# Mutations in a minibinder against FliW

The surface of FliW covered in this study combined strands, loops and short helices, and it mixed aromatic and aliphatic side chains with several acidic ones. The target was this flagellar assembly factor from an unclassified Paenibacillus, and the binder was a 94-residue minibinder.

Target sequence: MLIETTRFGQLEFRDHEVYTFPHGIPGFENYKSYTLIDVEDSPFYYLQSIEEGSLAFVAVDPFSFYPDYEFNLPEQTEQELAISVIEDVRVLNIVSIQGSLEKATINLVAPVILNAAARKGVQIILEGTGYTTRHGLQAPVTTAGTEGEA

Starting binder: QRRSFFYVTFINDRGRQLRISRPFDYAEWRRFAARAYRFLLRLSEEGGGDEEDEELLRAIRRILRSGSENSAEFRRLYRRFAFAFLRYLLDRRQ

The two are predicted to dock like this:
């Protein structure tokens, strides 16, 4: 299967390399098929639409930036994605870059959950966690000010 | 799609809830630091890195040589690398 993309030019992939998002991604509900592109030796991915070549999300391994990140996976999500073993689960979080790299954020309240075996995905919104859509990607405020106060 | 990127640990609390988390793994973090080092070294050799990237390269080399197990130090370097890597990706969009 061959598509034209903004970032990669012509992109070739096989049907089994496509993830189906039955509900799309919020704000982009009409696009339901994506391929996941690794950025070698990094926690970064592109979630590239195969239906619209100019549509791709920068996504990251959230645990690489927030090692204490954790949440309960809803039973409904497990059933919808046909998750049977944990080894098939992938977690990605979309990065938003709004004008400058210092303002880049990770959407921790809405992880993308994938089943790599069933090739299904969904973006869910976590409840009761305190996470938001905008957690800094850059290192938090330095401890220099904190150390000075202590 | 053939890479496993997460180790998800199930912690059964009192509701049969499926808890997604990733416990700290010192060896995994050292392997990531080594990959970051190789990326930054290539960037430096190609003339693409700035002074902050060069300082980061030296900091990663130091932690890798020292045998440090300081998780806060690794987390700080990892986030700095991720930021540098995003800048590199965005520059290639030009």
């Amino acid at each position: 299967m061959l598509i034209e993309t903004t970032r990669f030019g012509q992109l070739e992939f096989r049907d089994h390399e496509v993830y189906t998002f039955p509900h799309g991604i919020p704000g982009f509900e009409n696009y339901k098929s994506y391929t996941l592109i690794d950025v070698e030796d990094s926690p970064f991915y592109y979630l590239q639409s195969i239906e619209e070549g100019s549509l791709a999300f920068v996504a990251v391994d959230p645990f690489s930036f927030y090692p204490d990140y954790e949440f309960n996976l809803p039973e409904q999500t497990e059933q919808e994605l046909a998750i049977s073993v944990i080894e098939d689960v992938r977690v990605l979080n979309i990065v938003s870059i709004q004008g400058s790299l210092e303002k880049a954020t990770i959407n921790l309240v809405a992880p993308v959950i994938l089943n790599a075996a069933a090739r299904k995905g969904v973006q869910i919104i976590l409840e009761g966690t305190g996470y938001t859509t905008r957690h800094g990607l850059q290192a938090p405020v330095t401890t220099a000010g904190t150390e000075g106060e202590a | 799609q053939r890479r496993s990127f997460f180790y998800v640990t199930f912690i059964n609390d009192r509701g049969r809830q499926l808890r997604i988390s990733r416990p700290f793994d010192y060896a995994e973090w050292r392997r990531f630091a080594a990959r970051a080092y190789r990326f930054l070294l290539r960037l430096s050799e190609e003339g693409g890195g700035d002074e902050e990237d060069e300082e980061l390269l030296r900091a990663i080399r130091r932690i890798l040589r020292s045998g440090s197990e300081n998780s806060a130090e690794f987390r700080r370097l990892y986030r700095r690398f991720a930021f540098a890597f995003l800048r590199y990706l965005l520059d290639r969009r030009q």

All structures and effects on binding were computed, not measured, and may be mistaken. Each design was compared with the baseline, the best design up to that point. Mutated positions always refer to the binder. The starting baseline had no reliable pose on the target, so its residues had no assignable contacts.

## The binder's helices, strands and loops

Design 1 changed F to V at position 6 in the first strand, along with R to N at position 79 and F to M at position 83 in the third helix. It was predicted to bind about as well as the baseline. Its placement remained uncertain, which left the individual mutations uninterpretable.

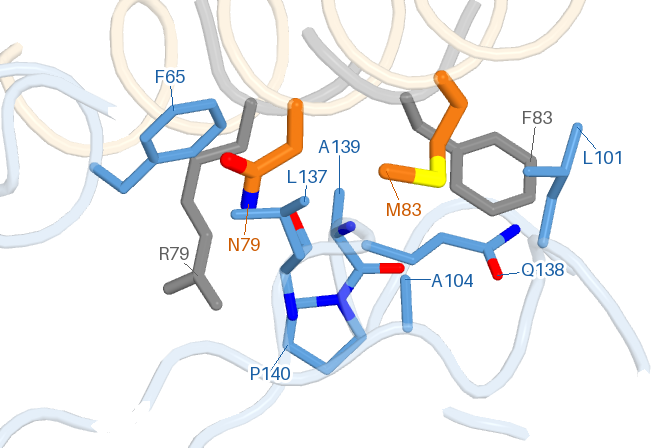
R to N at position 79 and F to M at position 83 near target F65, L101 and L137, with old side chains in gray, new ones in orange and target residues in blue. Only one of the repeated predictions is pictured each time, with dashes for its possible hydrogen bonds; the text goes by what most predictions agree on, which may be fewer bonds.

Design 2 introduced isoleucine into two helices: R to I at position 35 in the first and F to I at position 85 in the third. Predicted binding was essentially unchanged, and neither was kept. The model did place I35 against target D41 and I85 against target F44. The latter was a sensible hydrophobic pairing, but the former offered the aspartate no compensating charge.

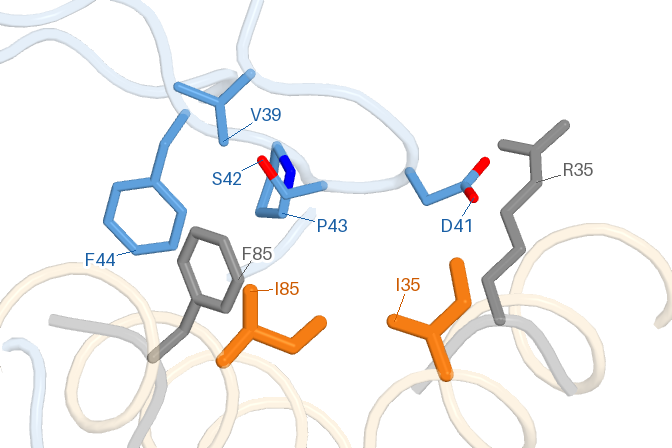
R to I at position 35 and F to I at position 85, with target D41, S42 and F44.

Design 3 replaced two loop arginines, R to A at position 3 and R to N at position 22. It was predicted to bind worse. No dependable pose emerged to explain this, although losing two positive charges may have been unfavorable against an acidic surface.

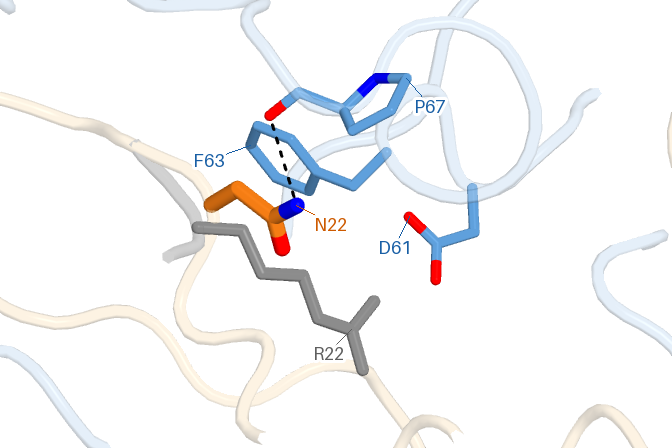
R to N at position 22, with target D61, F63 and P67.

Design 4 changed R to S at position 16 in the second strand. The prediction was for similar binding, and the baseline stayed. The small serine only grazed target E75, apparently contributing little.

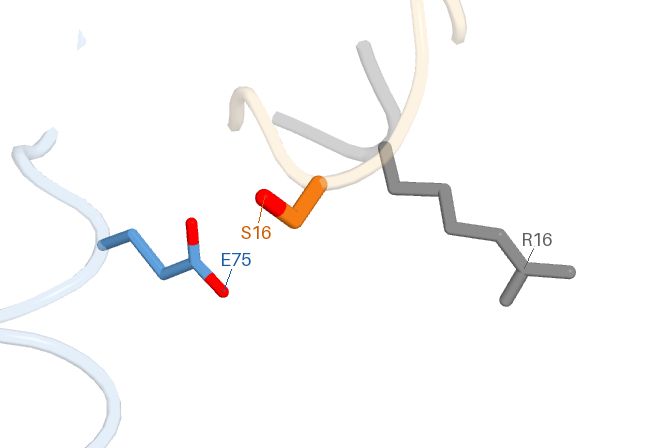
R to S at position 16 beside target E75, with the old binder superimposed on the new pose.

Design 5 enlarged a hydrophobic side chain in the third helix, L to W at position 86. It was predicted to bind neither better nor worse. The extra aromatic bulk did not settle the binder into a defined position.

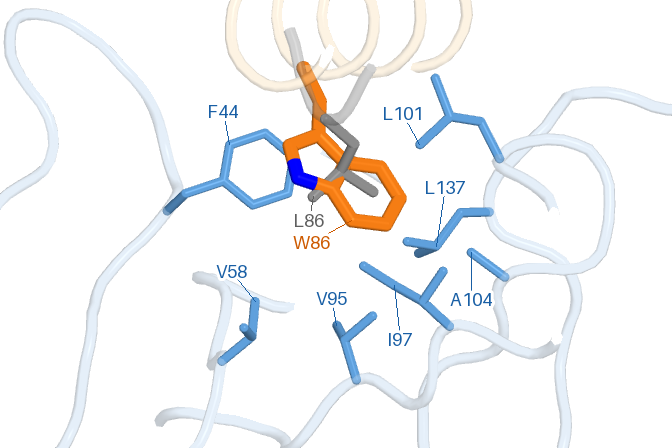
L to W at position 86, with target F44, V58, I97 and L101.

Design 6 removed a charge from the end of that helix, R to L at position 93. Predicted binding stayed about level, and the pose was still unresolved.

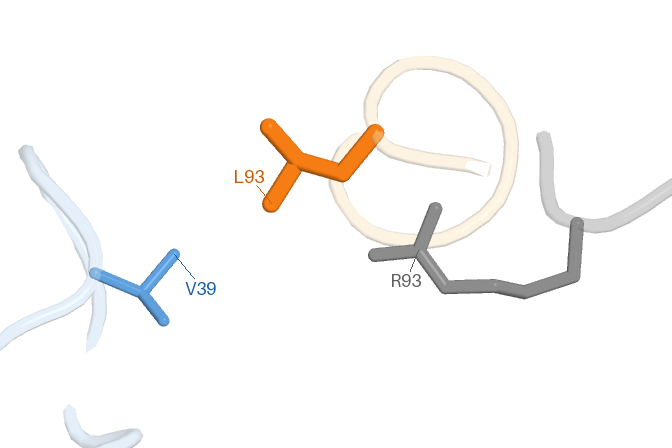
R to L at position 93 near target V39, with the old binder superimposed on the new pose.

Design 7 combined L to E at position 18 in the second strand, R to E at position 22 in the following loop, and L to F at position 90 in the third helix. This binder was predicted to bind worse and could not be placed reliably. Two added carboxylates might have been repelled by the acidic target, but no contacts were available to support that inference.

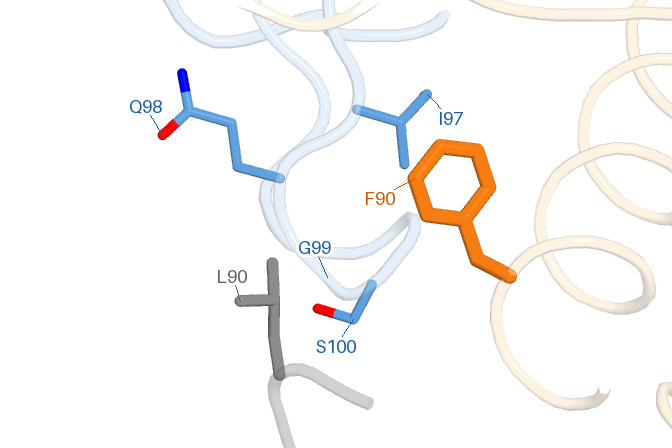
L to F at position 90 near target I97 to S100, with the old binder superimposed on the new pose.

Design 8 made three conservative helical mutations: R to K at position 35, F to I at position 85 and R to K at position 87. It was predicted to bind better and became the baseline, now with a defined pose. K35 lay against target D41, I85 against target S42 and F44, and K87 against target L101.

Lysine kept a positive charge near the aspartate, and its aliphatic stem could also pack on a leucine. Because I85 had appeared in design 2 without a gain, the lysines probably mattered, although no mutation was isolated.

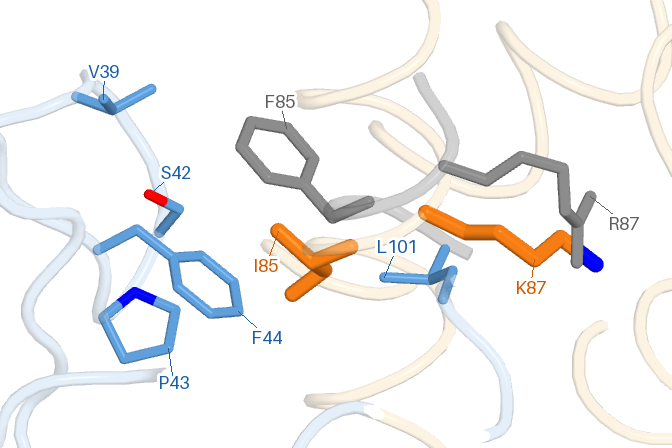
F to I at position 85 and R to K at position 87, with target S42, F44 and L101.

## The target segment from D61 to L73

Design 9 changed R to L at position 22 and R to W at position 79. In the baseline, binder R22 formed a salt bridge with target D61 and packed on F63, while binder R79 rested on target F65. The design was predicted to bind far worse, and the defined pose disappeared. Leucine could not maintain the salt bridge, and tryptophan may have fitted poorly, but the two effects were confounded.

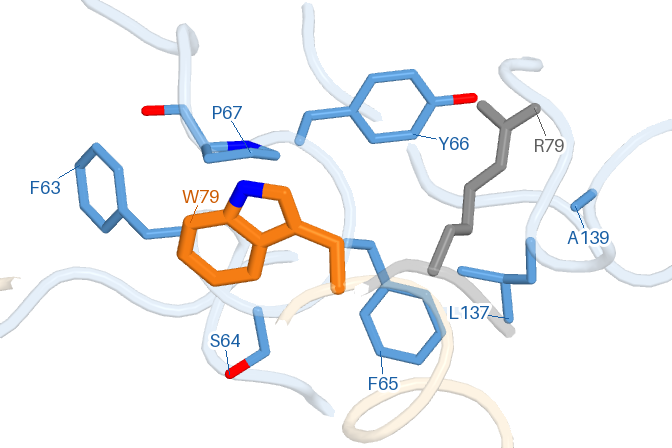
R to W at position 79 near target F65, P67 and L137, with the variant superimposed on the earlier design's pose.

Design 10 changed only R to S at position 22, the residue that contacted target D61 and F63. Binding was predicted to be worse. The pose again became uncertain, this time through a single mutation. Arginine probably served two purposes here, pairing its charge with the aspartate and laying its long side chain against the aromatic ring. Serine could do neither.

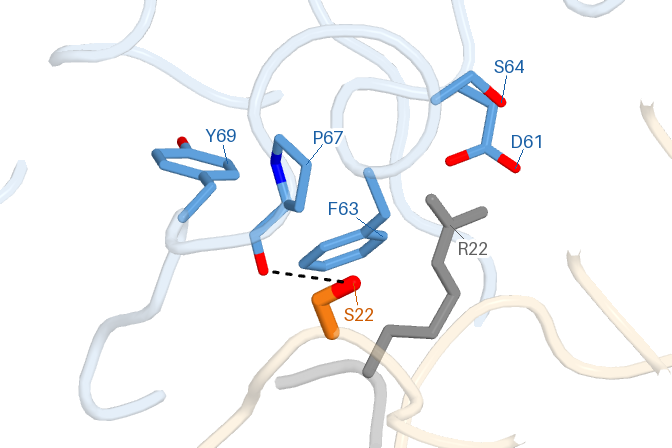
R to S at position 22, with target D61 and F63.

Design 11 paired S to R at position 21 in the second strand with F to A at position 32 in the first helix. Binder S21 had only brushed target F63, Y69 and E70, and binder F32 had packed on target P43. The pair was predicted to bind better, and both mutations were carried forward.

R21 packed against target E70, while A32 made no persistent contact. Elsewhere, binder Q17 gained a hydrogen bond to target N72 and binder A82 met target F44, although binder L90 left target L101. A long cationic side chain plausibly suited the glutamate, and removing the phenylalanine may have let the helices reseat. Their contributions could not be separated.

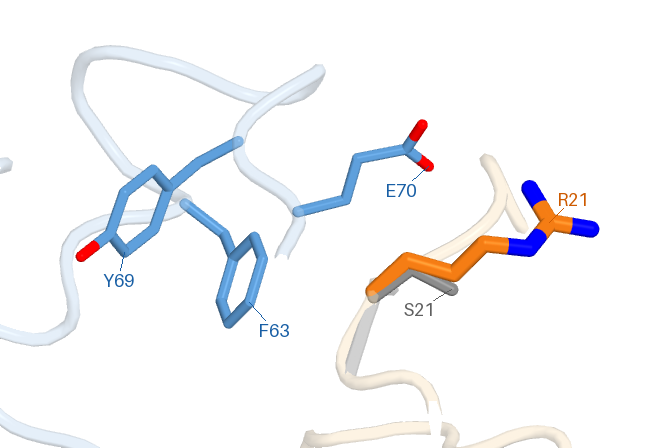
S to R at position 21, with target F63, Y69 and E70.

Design 12 changed I to V at position 20 and R to M at position 22. Binder I20 had formed a backbone-to-backbone hydrogen bond with target F71 and packed on F71 and L73, while binder R22 had engaged target D61 and F63. The design was predicted to bind far worse and lost its reliable placement. Methionine offered length without charge, consistent with a need for the salt bridge. Valine could in principle keep the backbone bond, but it may have weakened the packing.

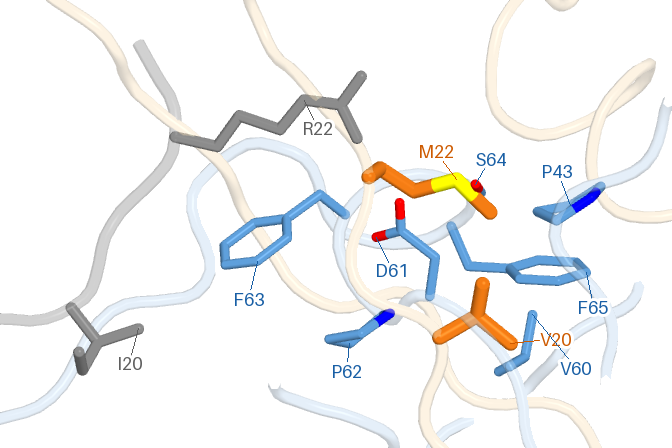
I to V at position 20 and R to M at position 22 near target D61 and F63, with the variant superimposed on the earlier design's pose.

## The binder's N-terminal loop, second strand and helical face

Design 13 changed S to G at position 4, a loop residue with no lasting target contact. It was predicted to bind worse. Glycine made no steady contact either, and binder L90 regained target L101, so the contacts did not account for the decline.

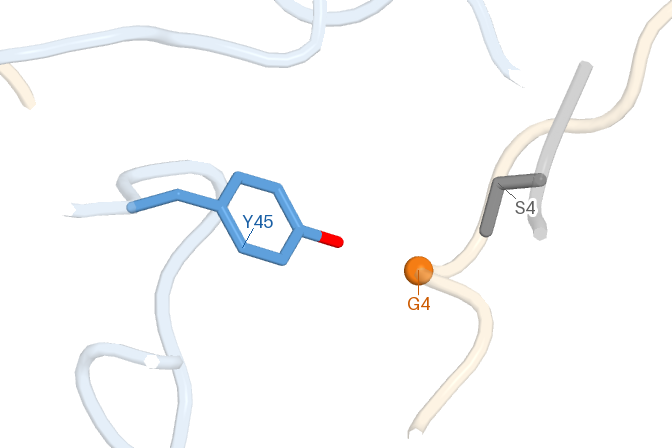
S to G at position 4 near target Y45, with the old binder superimposed on the new pose.

Design 14 combined F to L at position 5, R to K at position 38 and F to M at position 83. Binder F5 had packed on target F63 and R90, binder R38 had formed a salt bridge with target D41, and binder F83 had touched target L101, L137 and Q138. The combination was predicted to bind worse.

L5 contacted target F63, V89 and V91, and M83 retained all the phenylalanine's partners. K38, however, made no stable contact, and binder R42 also lost its salt bridge to target D41. Weakened charge pairing at D41 was the likeliest cause, suggesting that lysine could not simply stand in for arginine at position 38.

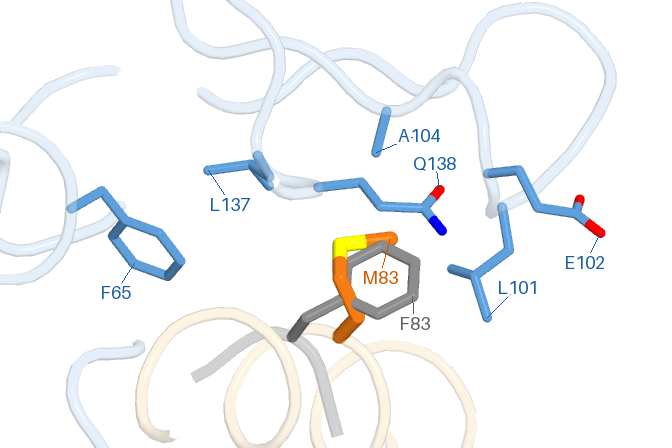
F to M at position 83, with target L101, L137 and Q138.

Design 15 changed R to L at position 19 and F to Q at position 83. Binder R19 had packed on target E70 and F71, with a salt bridge to E70 and a hydrogen bond to N72. Binder F83 had lain against target L101, L137 and Q138. Here too, the binder was predicted to bind worse.

L19 kept the packing but lost both polar interactions, and Q83 touched only target Q138. New contacts from binder L86 to target L137 and binder L90 to target L101 evidently did not compensate. Each mutation looked mismatched, with a hydrocarbon beside a glutamate and an amide beside leucines.

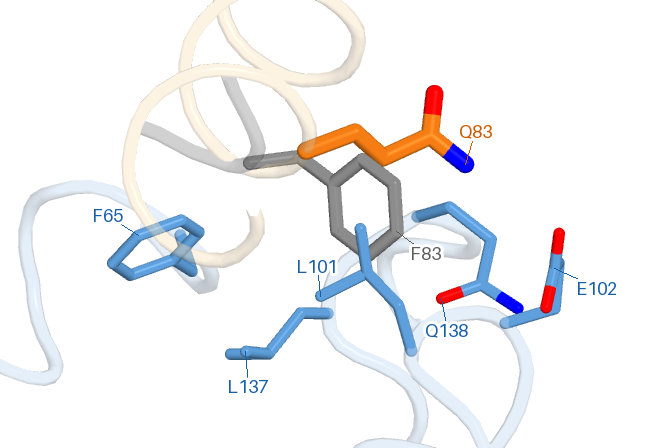
F to Q at position 83, with target L101, L137 and Q138.

Design 16 altered adjacent strand residues, L to F at position 18 and R to M at position 19. Binder L18 had made a backbone hydrogen bond with target L73 and packed on L73 and E78, while binder R19 had engaged target E70, F71 and N72. Worse binding was predicted.

F18 preserved the leucine's contacts, but M19 barely reached the arginine's partners. Binder Q17 lost its hydrogen bond to target N72, and binder K35 and R38 lost their packing and salt bridge, respectively, with target D41. Together with design 15, this pointed to the polar interactions of R19, although position 19 was never changed alone.

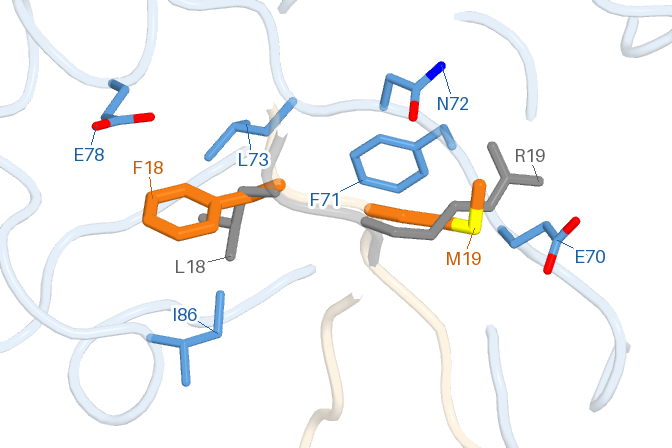
L to F at position 18 and R to M at position 19, with target E70, F71, N72, L73 and E78.

Design 17 changed only F to L at position 83, where the ring had contacted target L101, L137 and Q138. It was predicted to bind better and replaced the baseline. L83 touched only target L101, but binder F6 now packed on target F63, and binder R42 packed on target E40 and hydrogen-bonded to its backbone.

A smaller side chain that remained hydrophobic may have let the whole binder sit more favorably. Glutamine lacked that character, while any benefit from methionine could have been masked by its accompanying mutations.

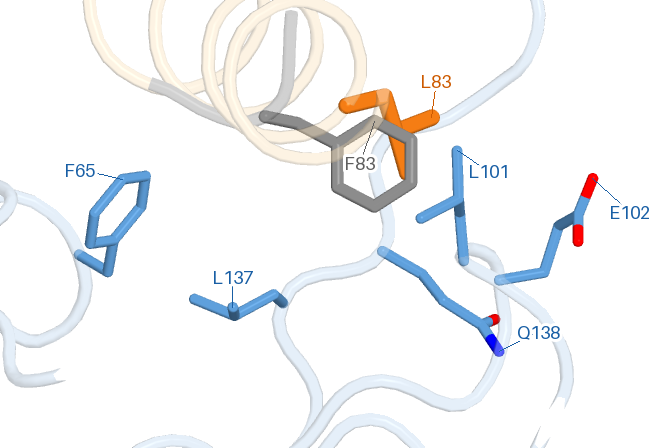
F to L at position 83, with target F65, L101, L137 and Q138.

Design 18 combined S to G at position 4 with L to I at position 89. Binder S4 had no consistent target contact, whereas binder L89 packed on target V39, F44 and Y46. The design was predicted to bind better, and both mutations were kept.

G4 remained without a steady partner. I89 preserved the leucine's contacts, reached target V58 and made a hydrogen bond through its backbone to target R7. Binder F39 also gained contact with target D41, and binder Y88 with target V39. Isoleucine's branching probably fitted this hydrophobic patch better. Glycine alone had been unfavorable in design 13, but on a different baseline, so its role remained uncertain.

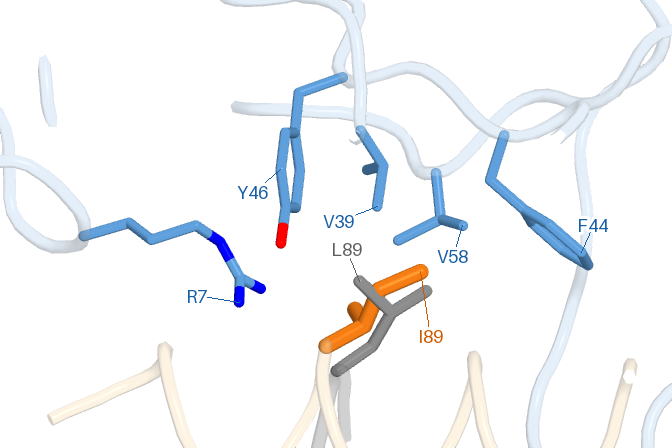
L to I at position 89, with target R7, V39, F44, Y46 and V58.

## The resulting interface

Design 18 was the best overall. It had a confidently modelled interface and was predicted to bind far better than the starting binder. It carried G4, R21, A32, K35, L83, I85, K87 and I89.

Final binder: QRRGFFYVTFINDRGRQLRIRRPFDYAEWRRAAAKAYRFLLRLSEEGGGDEEDEELLRAIRRILRSGSENSAEFRRLYRRFALAILKYILDRRQ

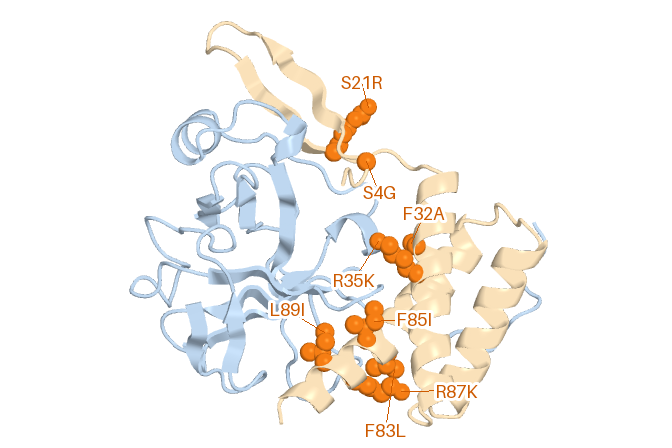
The final complex, with the target in pale blue, the binder in pale orange and side chains that differ from the start as orange spheres.

The predictions favored a binder strand running along target E70 to L73. Binder L18 and I20 supplied backbone hydrogen bonds and hydrophobic packing, while R19 and R21 faced target E70. Arginine was also favored at position 22, against target D61 and F63, and binder R38 and R42 formed salt bridges with target D41.

On the third helix, the predictions favored medium-sized aliphatic side chains: L83 against target L101, I85 against S42 and F44, and I89 against V39, F44, Y46 and V58. Binder Y78, A82, L86 and L90 extended this face across target F44, F65, I97 and L101, and binder R79 hydrogen-bonded to the backbone of target F65, G136 and L137.

The clearest change to avoid was loss of the arginine at position 22, since every design that replaced it was predicted to bind worse. Uncharged residues at position 19, lysine at position 38 and glutamine at position 83 were also disfavored, though only in combination with other mutations. Overall, the models preferred arginines at the target's acidic residues and compact hydrophobic side chains at its nonpolar patches.